Reshaping an antibody against a mitochondrial translocase subunit

A glutamate stands out on one helix of the target, a charged residue at the edge of a greasy patch of methionine, alanine and valine. The target is a mitochondrial import inner membrane translocase subunit from flowering plants (Mesangiospermae), and the binder is an antibody Fv.

Target sequence: MATRDVDDSPELRRLLEQEKEQLMAKQMVSKLTSVCWDKCITSTPGSKLSPGETACLSNCSRRFLDMSTILTKRFKMQ

Starting antibody: VH: QVQLVQSGAEVKKPGSSVKVSCKASGGSFSYNIYHWVRQAPGQGLEWIGRIIPVLGLINYNQKFKGRATITADKSTSTAYMELSSLRSEDTAVYYCARASIPNPNLFQYWGQGTLVTVSS VL: QIQLTQSPSSLSASVGDRVTITCSASSSVLFIYWYQQKPGKAPKAWIYYDDKLESGVPSRFSGSGSGTDYTLTISSLQPEDFATYYCQQSYDSIVTFGGGTKVEIK

Modelled complex:
């Protein structure tokens, strides 16, 4: 079947790698949002997030991305 | 086929502002990270800040606190950097660069650069 | 914020030479990234995660180091390698670059 022959294309391989990276990005954002919402929003939210809740979500998001980088270093060292 | 196309060169007077655009193509705009980096003539690279549009998360180099404003317009797939209260030392080539969320610090794709000249 | 000091700031070398560029951080970093820049052009990602070569980067390039001290080495300098090289790191979502090392033909 021709799909394997097309998969040998350098351009198709690069495109597939980009698509995989974008899928990973969407998965990471989904997890990050879930984790940080649970951590930072402890009561029924009103019409607006408080300044404290907004700061918590921002800090949580940043730390999640930093932790992901640390984990990458640990797996690279294996 | 990721491409970052920046707005054209600008000549500005001291005290004014400049807003540089960076239109992205190739992939999801919102699910990537857009960094801004400048380079004064004959000088090194200086990071200004970044935005992650899907999260609305923005971080700045403290040096530019109060003068730089980074934004993104998802409907046009365009990131922006505005620098106010311009001085002659702000004369530089301004670059946008894209990183992925899984590799947020690898500036794999760069725009062509925008020369901003600040002179009286 | 973490300061990156590159050494030397410039060097002159001949085709075929081994060239070593250093990047010293003011405190421990997670990863060092390297960029190559030629005059009038945007930087290109060159080495990431301390020692991984970007696609299309010749195998004569290598990265090494840990903690605060990192190097980029060119085992046998070629005419197309004359450029300025920058190291870069990120800590707490704040990015810093080294001052650059200009590699010139002797």
């Amino acid at each position: 079947m021709a799909t394997r022959d097309v998969d040998d294309s350098p351009e198709l391989r690069r495109l597939l790698e980009q698509e995989k990276e974008q899928l990973m990005a969407k998965q990471m954002v989904s997890k990050l949002t879930s984790v940080c919402w649970d951590k930072c929003i402890t009561s029924t939210p009103g019409s607006k997030l408080s300044p404290g809740e907004t700061a918590c979500l921002s800090n949580c998001s940043r730390r999640f991305l930093d932790m992901s980088t640390i984990l990458t270093k640990r797996f690279k060292m294996q | 086929q990721v491409q970052l196309v920046q707005s054209g060169a600008e000549v500005k007077k001291p005290g004014s502002s400049v807003k540089v655009s960076c239109k992205a193509s190739g992939g999801s705009f919102s699910y990537n990270i857009y960094h801004w980096v400048r380079q004064a003539p004959g000088q090194g690279l200086e990071w200004i800040g970044r935005i992650i549009p899907v999260l609305g998360l923005i971080n700045y180099n403290q040096k530019f606190k109060g003068r730089a404003t980074i934004t993104a317009d998802k409907s046009t797939s365009t990131a922006y950097m505005e620098l106010s209260s311009l001085r002659s030392e702000d004369t530089a080539v301004y670059y946008c660069a894209r990183a992925s969320i899984p590799n947020p610090n690898l500036f794999q794709y760069w725009g062509q650069g925008t020369l901003v000249t600040v002179s009286s | 914020q973490i300061q990156l000091t590159q050494s030397p700031s410039s060097l002159s070398a001949s085709v075929g030479d081994r060239v070593t560029i250093t990047c010293s951080a003011s405190s421990s970093v997670l990863f060092i990234y390297w960029y190559q820049q030629k005059p009038g052009k945007a930087p290109k990602a060159w080495i990431y995660y301390d020692d991984k070569l970007e696609s299309g980067v010749p195998s004569r390039f290598s990265g090494s180091g840990s903690g605060t001290d990192y190097t980029l080495t060119i085992s046998s300098l070629q005419p197309e390698d004359f450029a300025t090289y920058y190291c870069q790191q990120s800590y707490d979502s704040i990015v810093t670059f080294g001052g650059g090392t200009k590699v010139e033909i002797k």

All structures and effects described here are unverified computational predictions. Numbering runs sequentially along each chain, without an antibody numbering scheme.

At the start, the heavy chain covers that glutamate, target Glu21, and the patch beyond it. The light chain meets a more polar stretch, from target Arg62 to Lys76. Each step mutates the template, meaning the best design so far. Mutations arrive in groups, so their individual roles can only be inferred.

1. Light-chain F31V/Y33G/D92P is predicted to make binding stronger. Light-chain Asp92 forms a salt bridge with target Arg62 but also sits near the negative Asp66. Proline gives up both attraction and repulsion, possibly a net gain. Light-chain Val31 keeps target Thr69 and Lys73 while losing Thr72, and light-chain position 33 has no steady contact in either form. This design becomes the template.

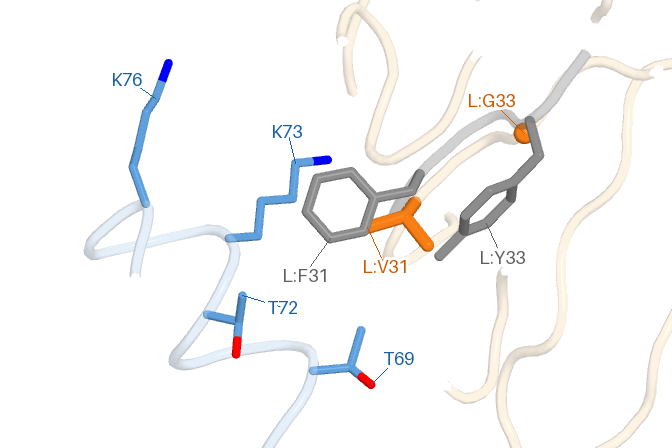
Light-chain F31V/Y33G near target Thr69, Thr72, Lys73 and Lys76, with old side chains gray, new ones orange and target residues blue. These views use one predicted model apiece and draw its polar contacts as dashes; the text follows the consensus of the predictions, so the two can differ.

2. Against the template, heavy-chain S28T/Y31F with light-chain P92F is predicted to leave the antibody a better binder. Where proline only grazes the target, light-chain Phe92 lies against Asn59, Arg62 and Arg63, with backbone hydrogen bonds to Arg62 and Asp66. An aromatic ring suits arginine's long stem and flat tip, which may explain the gain. Heavy-chain Thr28 adds a backbone hydrogen bond to target Gln22, and heavy-chain Phe31 keeps tyrosine's contacts. These mutations are carried forward.

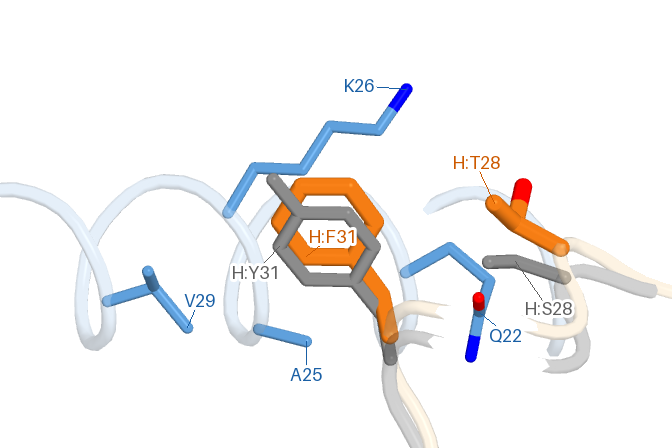
Heavy-chain S28T/Y31F with target Gln22, Ala25, Lys26 and Val29.

3. For heavy-chain F31I with light-chain L30A/K52N, the computed effect on binding is strongly unfavorable. Heavy-chain Ile31 touches target Gln22 but no longer reaches Val29. Light-chain Ala30 keeps the backbone hydrogen bond to target Lys73 but loses leucine's packing against Asp66 and Ile70, and light-chain Phe92 loosens too. Since light-chain position 52 is peripheral either way, lost packing is the likelier cause. The template stays.

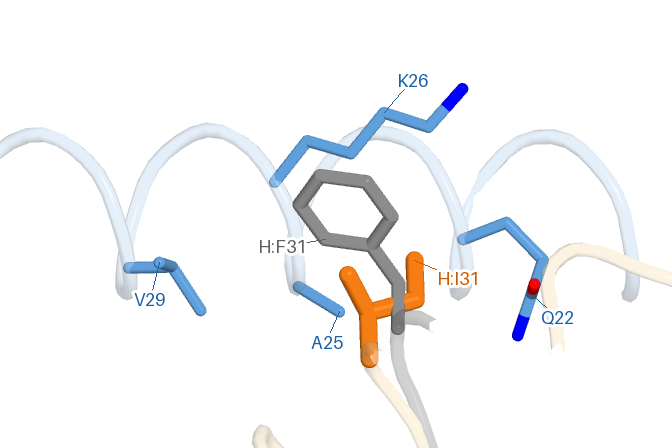
Heavy-chain F31I with target Gln22, Ala25, Lys26 and Val29.

4. Heavy-chain F29S with light-chain L30A/K52N is expected to make binding much weaker. No reliable bound arrangement emerges, so the new contacts are unknown. Light-chain Leu30 is again shortened. Heavy-chain Phe29 has no steady target contact, but may support its loop from within, a job serine would do poorly. The template is kept.

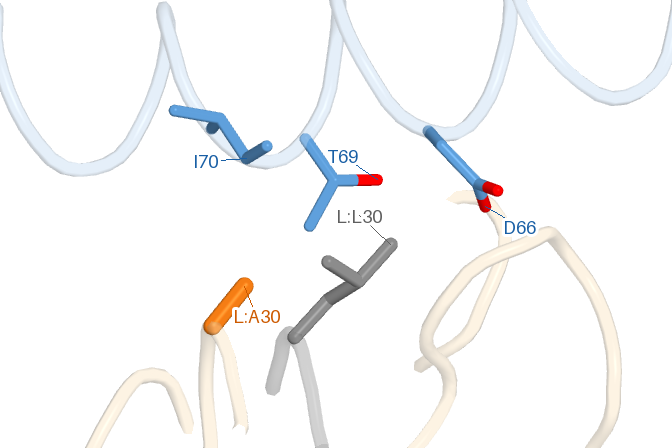
Light-chain L30A with target Asp66, Thr69 and Ile70.

5. Against the template, light-chain Y49N/Y91F/S93G is predicted to leave binding about unchanged. Light-chain Asn49 loses tyrosine's packing against target Thr69, Thr72 and Lys73, so those contacts seem dispensable here. Light-chain Gly93 lets go of target Arg62, which heavy-chain Leu57 now touches, perhaps compensating. Light-chain position 91 stays marginal. Nothing is carried forward.

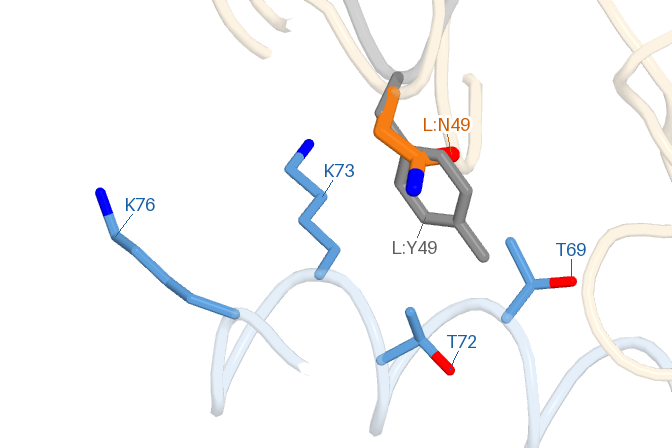
Light-chain Y49N with target Thr69, Thr72, Lys73 and Lys76.

6. For heavy-chain S100K/N105H with light-chain F92G, the modelled effect is strongly unfavorable, and the complex cannot be placed with confidence. In the template, heavy-chain Ser100 hydrogen-bonds to target Glu21. Lysine offers a complementary charge but may be too long for the space, while glycine removes the ring lying against target Arg62 and Arg63. The template stands.

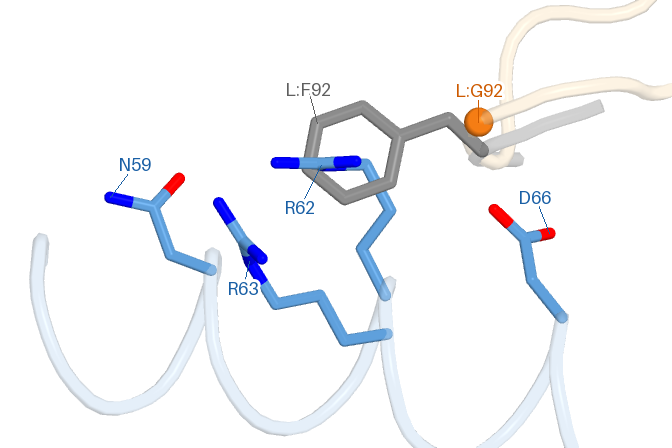
Light-chain F92G with target Asn59, Arg62, Arg63 and Asp66.

7. Heavy-chain F31E/S100H with light-chain Y49Q is predicted to make binding much weaker. With no trustworthy pose, only the old contacts offer clues. Glutamate would bring a charge to the nonpolar target Ala25 and Val29, which nearby Lys26 may not offset, and histidine could crowd target Glu21. The variant is dropped.

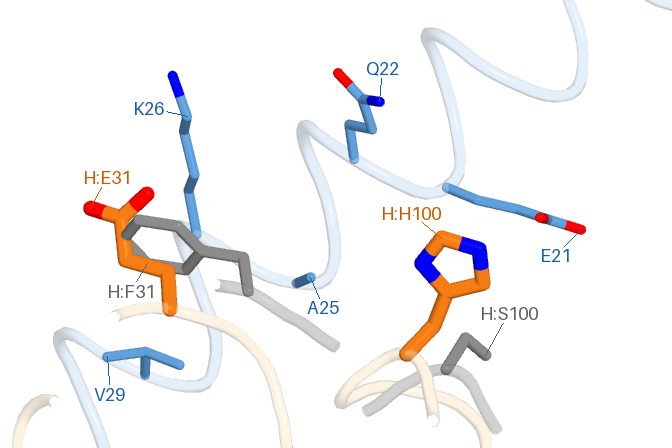
Heavy-chain F31E/S100H with target Glu21, Gln22, Ala25, Lys26 and Val29.

8. Against the template, heavy-chain T28S/P102I with light-chain F92G is predicted to give a poorer binder. Light-chain Gly92 retains only a backbone hydrogen bond to target Asp66, and heavy-chain positions 28 and 32 lose their hydrogen bonds to target Gln22. Heavy-chain Ile102 touches the same residues as proline, yet its neighbors lose packing against target Glu21 and Met28. Proline's rigidity may help hold this loop in shape. The template stays.

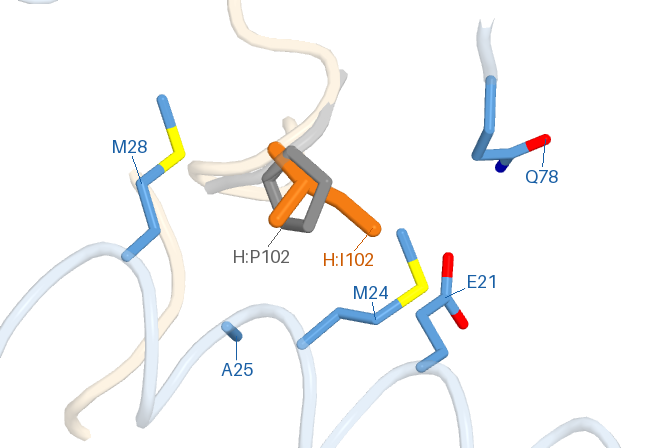
Heavy-chain P102I with target Glu21, Met24, Ala25 and Met28.

9. For heavy-chain I101Y with light-chain Y91N/S93D, the expected effect is strongly unfavorable, and the bound geometry is uncertain. Heavy-chain Ile101 fits against target Ala25 and Met28, where tyrosine may be too bulky. Light-chain Asp93 would put a negative charge near target Arg62, but also near the acidic Asp66. None of these mutations is kept.

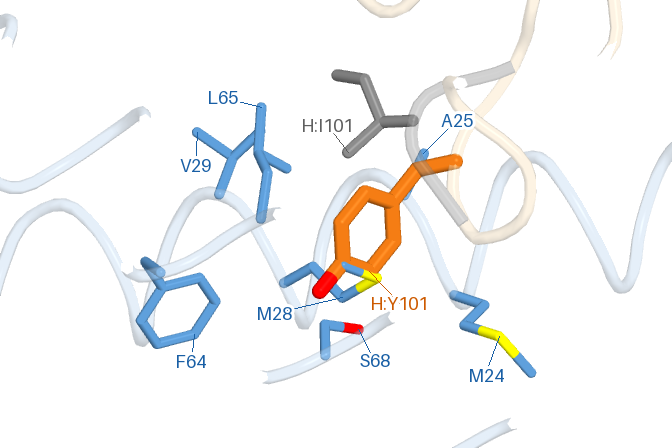
Heavy-chain I101Y, laid onto the template's pose, with target residues including Met24, Ala25, Met28 and Leu65.

10. Heavy-chain F29S/N103V with light-chain L30G is computed to make binding much weaker. There is no dependable pose to inspect. Valine's side chain cannot replace the hydrogen bond from heavy-chain Asn103 to target Glu21, and glycine has no side chain to lay against target Ile70. Losing heavy-chain Phe29 may also unsettle its loop. The template is unchanged.

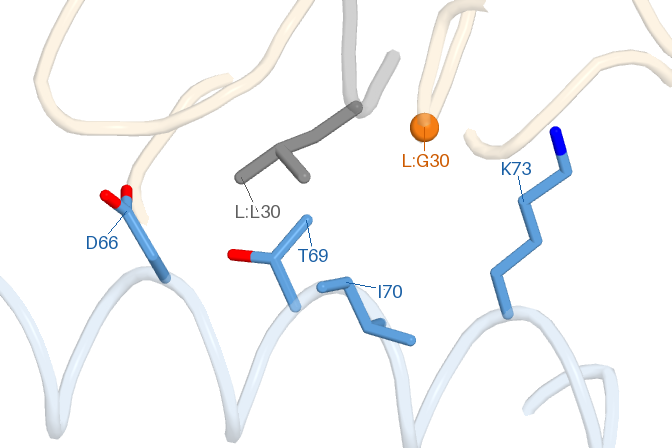
Light-chain L30G with target Asp66, Thr69, Ile70 and Lys73.

11. Against the template, heavy-chain F31T with light-chain L30Q/D50E is predicted to leave a far poorer binder. Heavy-chain Thr31 trades packing on target Ala25, Lys26 and Val29 for a hydrogen bond to Gln22, while heavy-chain Thr28 loses its own. Light-chain Gln30 still reaches target Ile70, and light-chain Glu50 preserves the salt bridge with target Lys73, but light-chain Val31 disengages. Polar contacts appear not to repay the lost nonpolar ones, and the template stays.

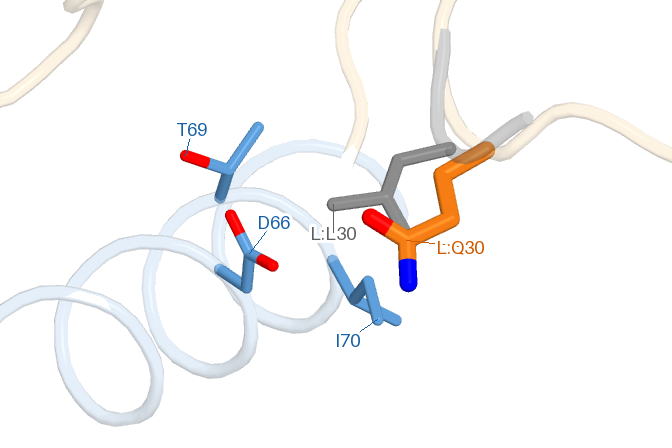
Light-chain L30Q with target Asp66, Thr69 and Ile70.

12. For heavy-chain V54I/P102I with light-chain F92G, the predicted effect is strongly unfavorable. Both isoleucines keep their predecessors' partners, but the ring against target Arg62 and Arg63 is gone, as is the hydrogen bond from heavy-chain Asn32 to target Gln22. This variant differs from step 8 only at heavy-chain positions 28 and 54, and the contacts do not explain its larger loss. It is discarded.

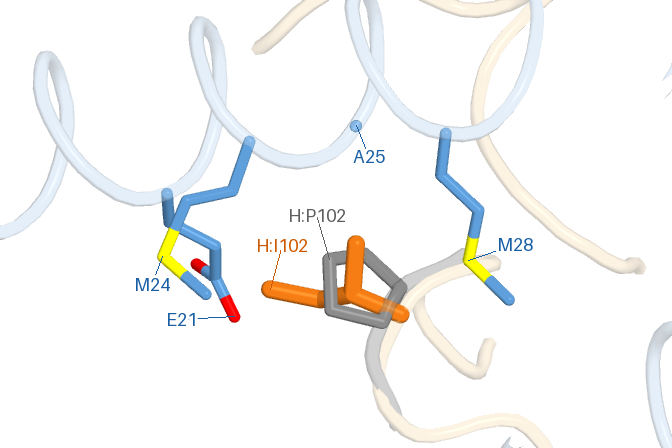
Heavy-chain P102I with target Glu21, Met24, Ala25 and Met28.

13. Heavy-chain R50D/Y109V with light-chain Y91F is expected to make little difference to binding. All three positions only skim the target, which may be why even a charge reversal is tolerated. Target Arg62 gains a hydrogen bond from heavy-chain Asn59 and loses its backbone hydrogen bond with light-chain Phe92, plausibly an even trade. The template is retained.

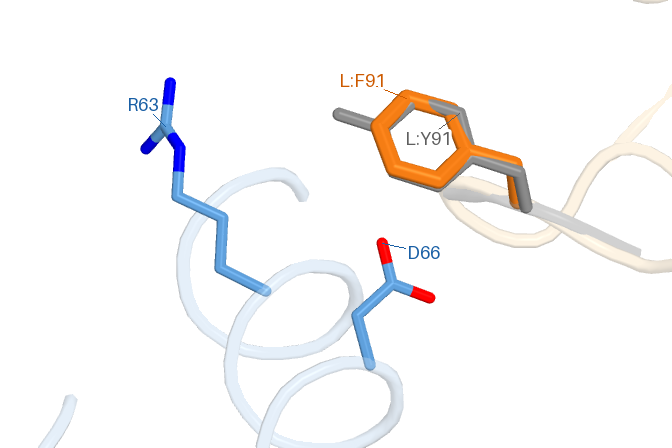
Light-chain Y91F with target Arg63 and Asp66.

14. Against the template, heavy-chain S100K/P102I with light-chain F92D is predicted to give a far poorer binder. Salt bridges do form, from heavy-chain Lys100 to target Glu21 and from light-chain Asp92 to target Arg62. However, the aspartate sits near target Asp66, heavy-chain positions 101 and 102 leave target Met28, and hydrogen bonds to target Gln22 disappear. Pairing charges seems insufficient when the surrounding fit suffers. The template stands.

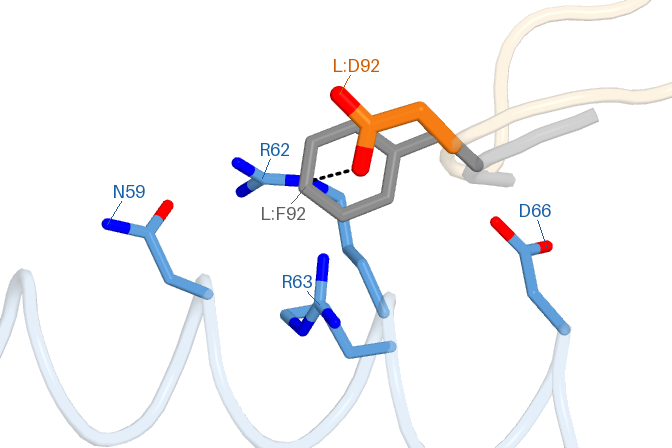
Light-chain F92D with target Asn59, Arg62, Arg63 and Asp66.

15. For heavy-chain F31Y/N32Q with light-chain V31F, the computed effect is strongly unfavorable, and no convincing complex forms. Both mutations at position 31 restore starting residues that had packed against the target, so suspicion falls on heavy-chain Gln32. Its extra methylene could spoil asparagine's hydrogen bond to target Gln22, though this step does not isolate it. The template stays.

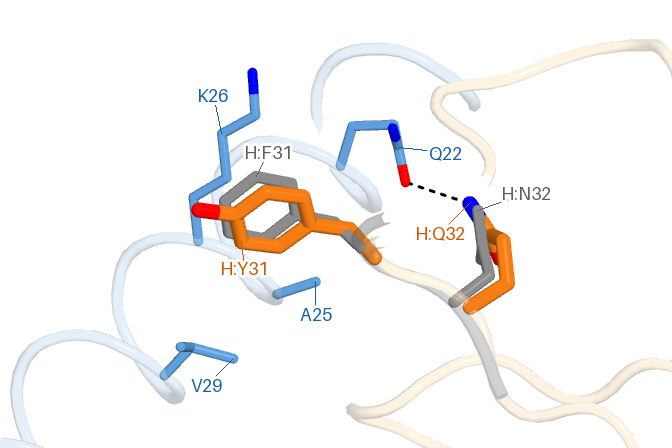
Heavy-chain F31Y/N32Q with target Gln22, Ala25, Lys26 and Val29.

16. Heavy-chain S100V/I101P/Y109H is predicted to make binding much weaker. Heavy-chain Val100 still touches target Glu21 but lacks a hydroxyl to bond with it. Heavy-chain Pro101 misses target Met28, and heavy-chain Pro102 slips off target Ala25. New contacts with target Thr33, Ser58 and Leu65 apparently cannot make up for this central disturbance, and the variant is dropped.

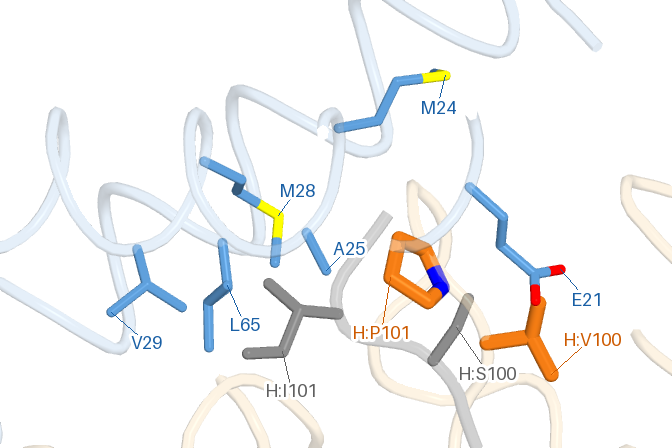
Heavy-chain S100V/I101P with target residues including Glu21, Met24, Ala25 and Met28.

17. Against the template, light-chain K52T/Y91L/F92V is predicted to leave a poorer binder. Light-chain Val92 keeps the backbone hydrogen bond to target Asp66 but none of the ring's packing, suggesting that a small hydrophobic group is not enough. The other mutated positions have little contact to lose. Although light-chain Asp51 gains a salt bridge with target Lys76, the template remains ahead.

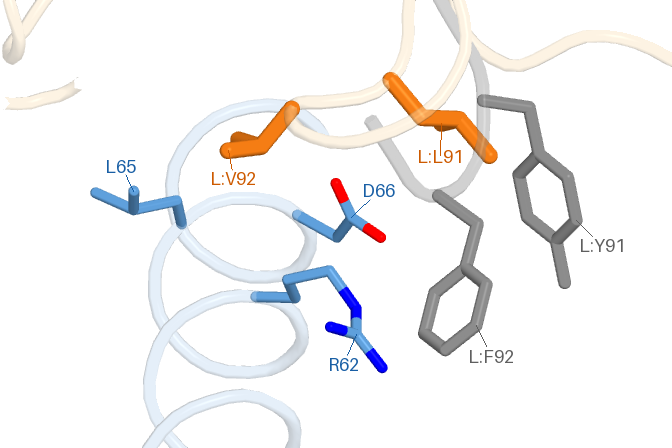
Light-chain Y91L/F92V with target Arg62, Leu65 and Asp66, the old binder laid onto the new pose.

18. For heavy-chain S100N/N103S with light-chain S93D, the modelled effect is strongly unfavorable. Swapping serine and asparagine keeps the heavy-chain loop polar, yet neither now hydrogen-bonds to target Glu21, so exact reach probably matters. Light-chain Asp93 leaves target Arg62 and brushes Asp66, while light-chain Phe92 loses part of its hold. The template is kept.

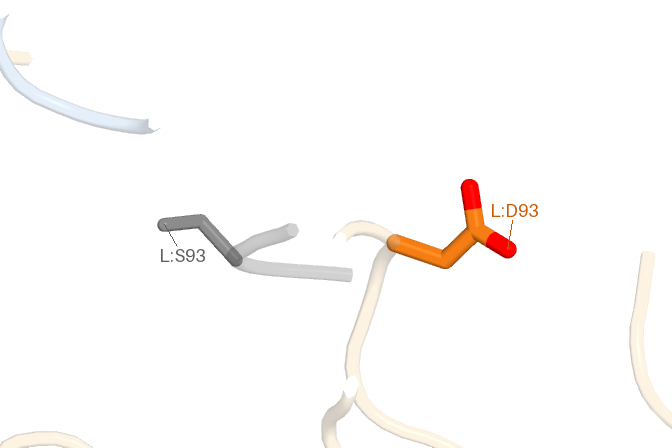
Light-chain S93D, the old binder laid onto the new pose, with no target residue near enough to draw.

The best design overall is the one from step 2, predicted to bind far better than the start and with a confidently modelled interface. It carries heavy-chain S28T/Y31F and light-chain F31V/Y33G/D92F.

Final antibody: VH: QVQLVQSGAEVKKPGSSVKVSCKASGGTFSFNIYHWVRQAPGQGLEWIGRIIPVLGLINYNQKFKGRATITADKSTSTAYMELSSLRSEDTAVYYCARASIPNPNLFQYWGQGTLVTVSS VL: QIQLTQSPSSLSASVGDRVTITCSASSSVLVIGWYQQKPGKAPKAWIYYDDKLESGVPSRFSGSGSGTDYTLTISSLQPEDFATYYCQQSYFSIVTFGGGTKVEIK

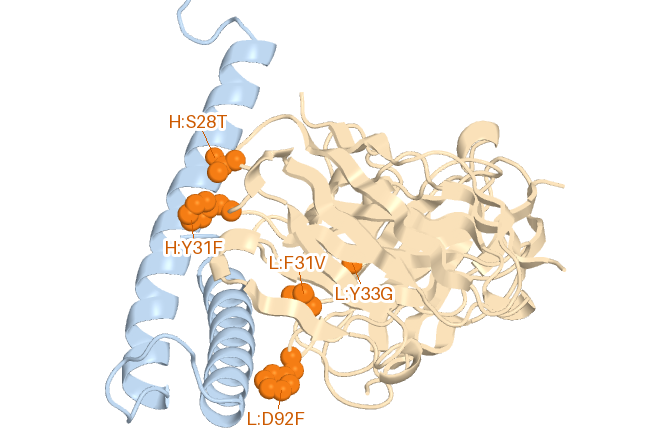
The final complex, with the target pale blue, the antibody pale orange and side chains that differ from the start as orange spheres.

On the heavy chain, the predictions favor short, precisely placed polar groups beside a nonpolar core. Heavy-chain Ser100 and Asn103 bond to target Glu21, while heavy-chain Asn32 and, through a backbone bond, Thr28 engage target Gln22. Heavy-chain Phe31, Ile101 and Pro102 supply a ring, a branched side chain and a rigid turn to cover target Met24, Ala25, Met28 and Val29.

On the light chain, they favor an aromatic ring at position 92 against target Arg62 and Arg63, and a leucine at position 30 against target Ile70. The best design also keeps light-chain Asp50 paired with target Lys73. Light-chain positions 49 and 91 and heavy-chain positions 50 and 109 appear more forgiving.

With the caution that no mutation is tested alone, the predictions argue against enlarging heavy-chain Ser100, reshaping its loop, removing the rings at heavy-chain positions 29 and 31, trimming light-chain Leu30 or Phe92, or placing an acid beside target Asp66. They favor preserving close packing and existing hydrogen bonds over adding salt bridges at their expense.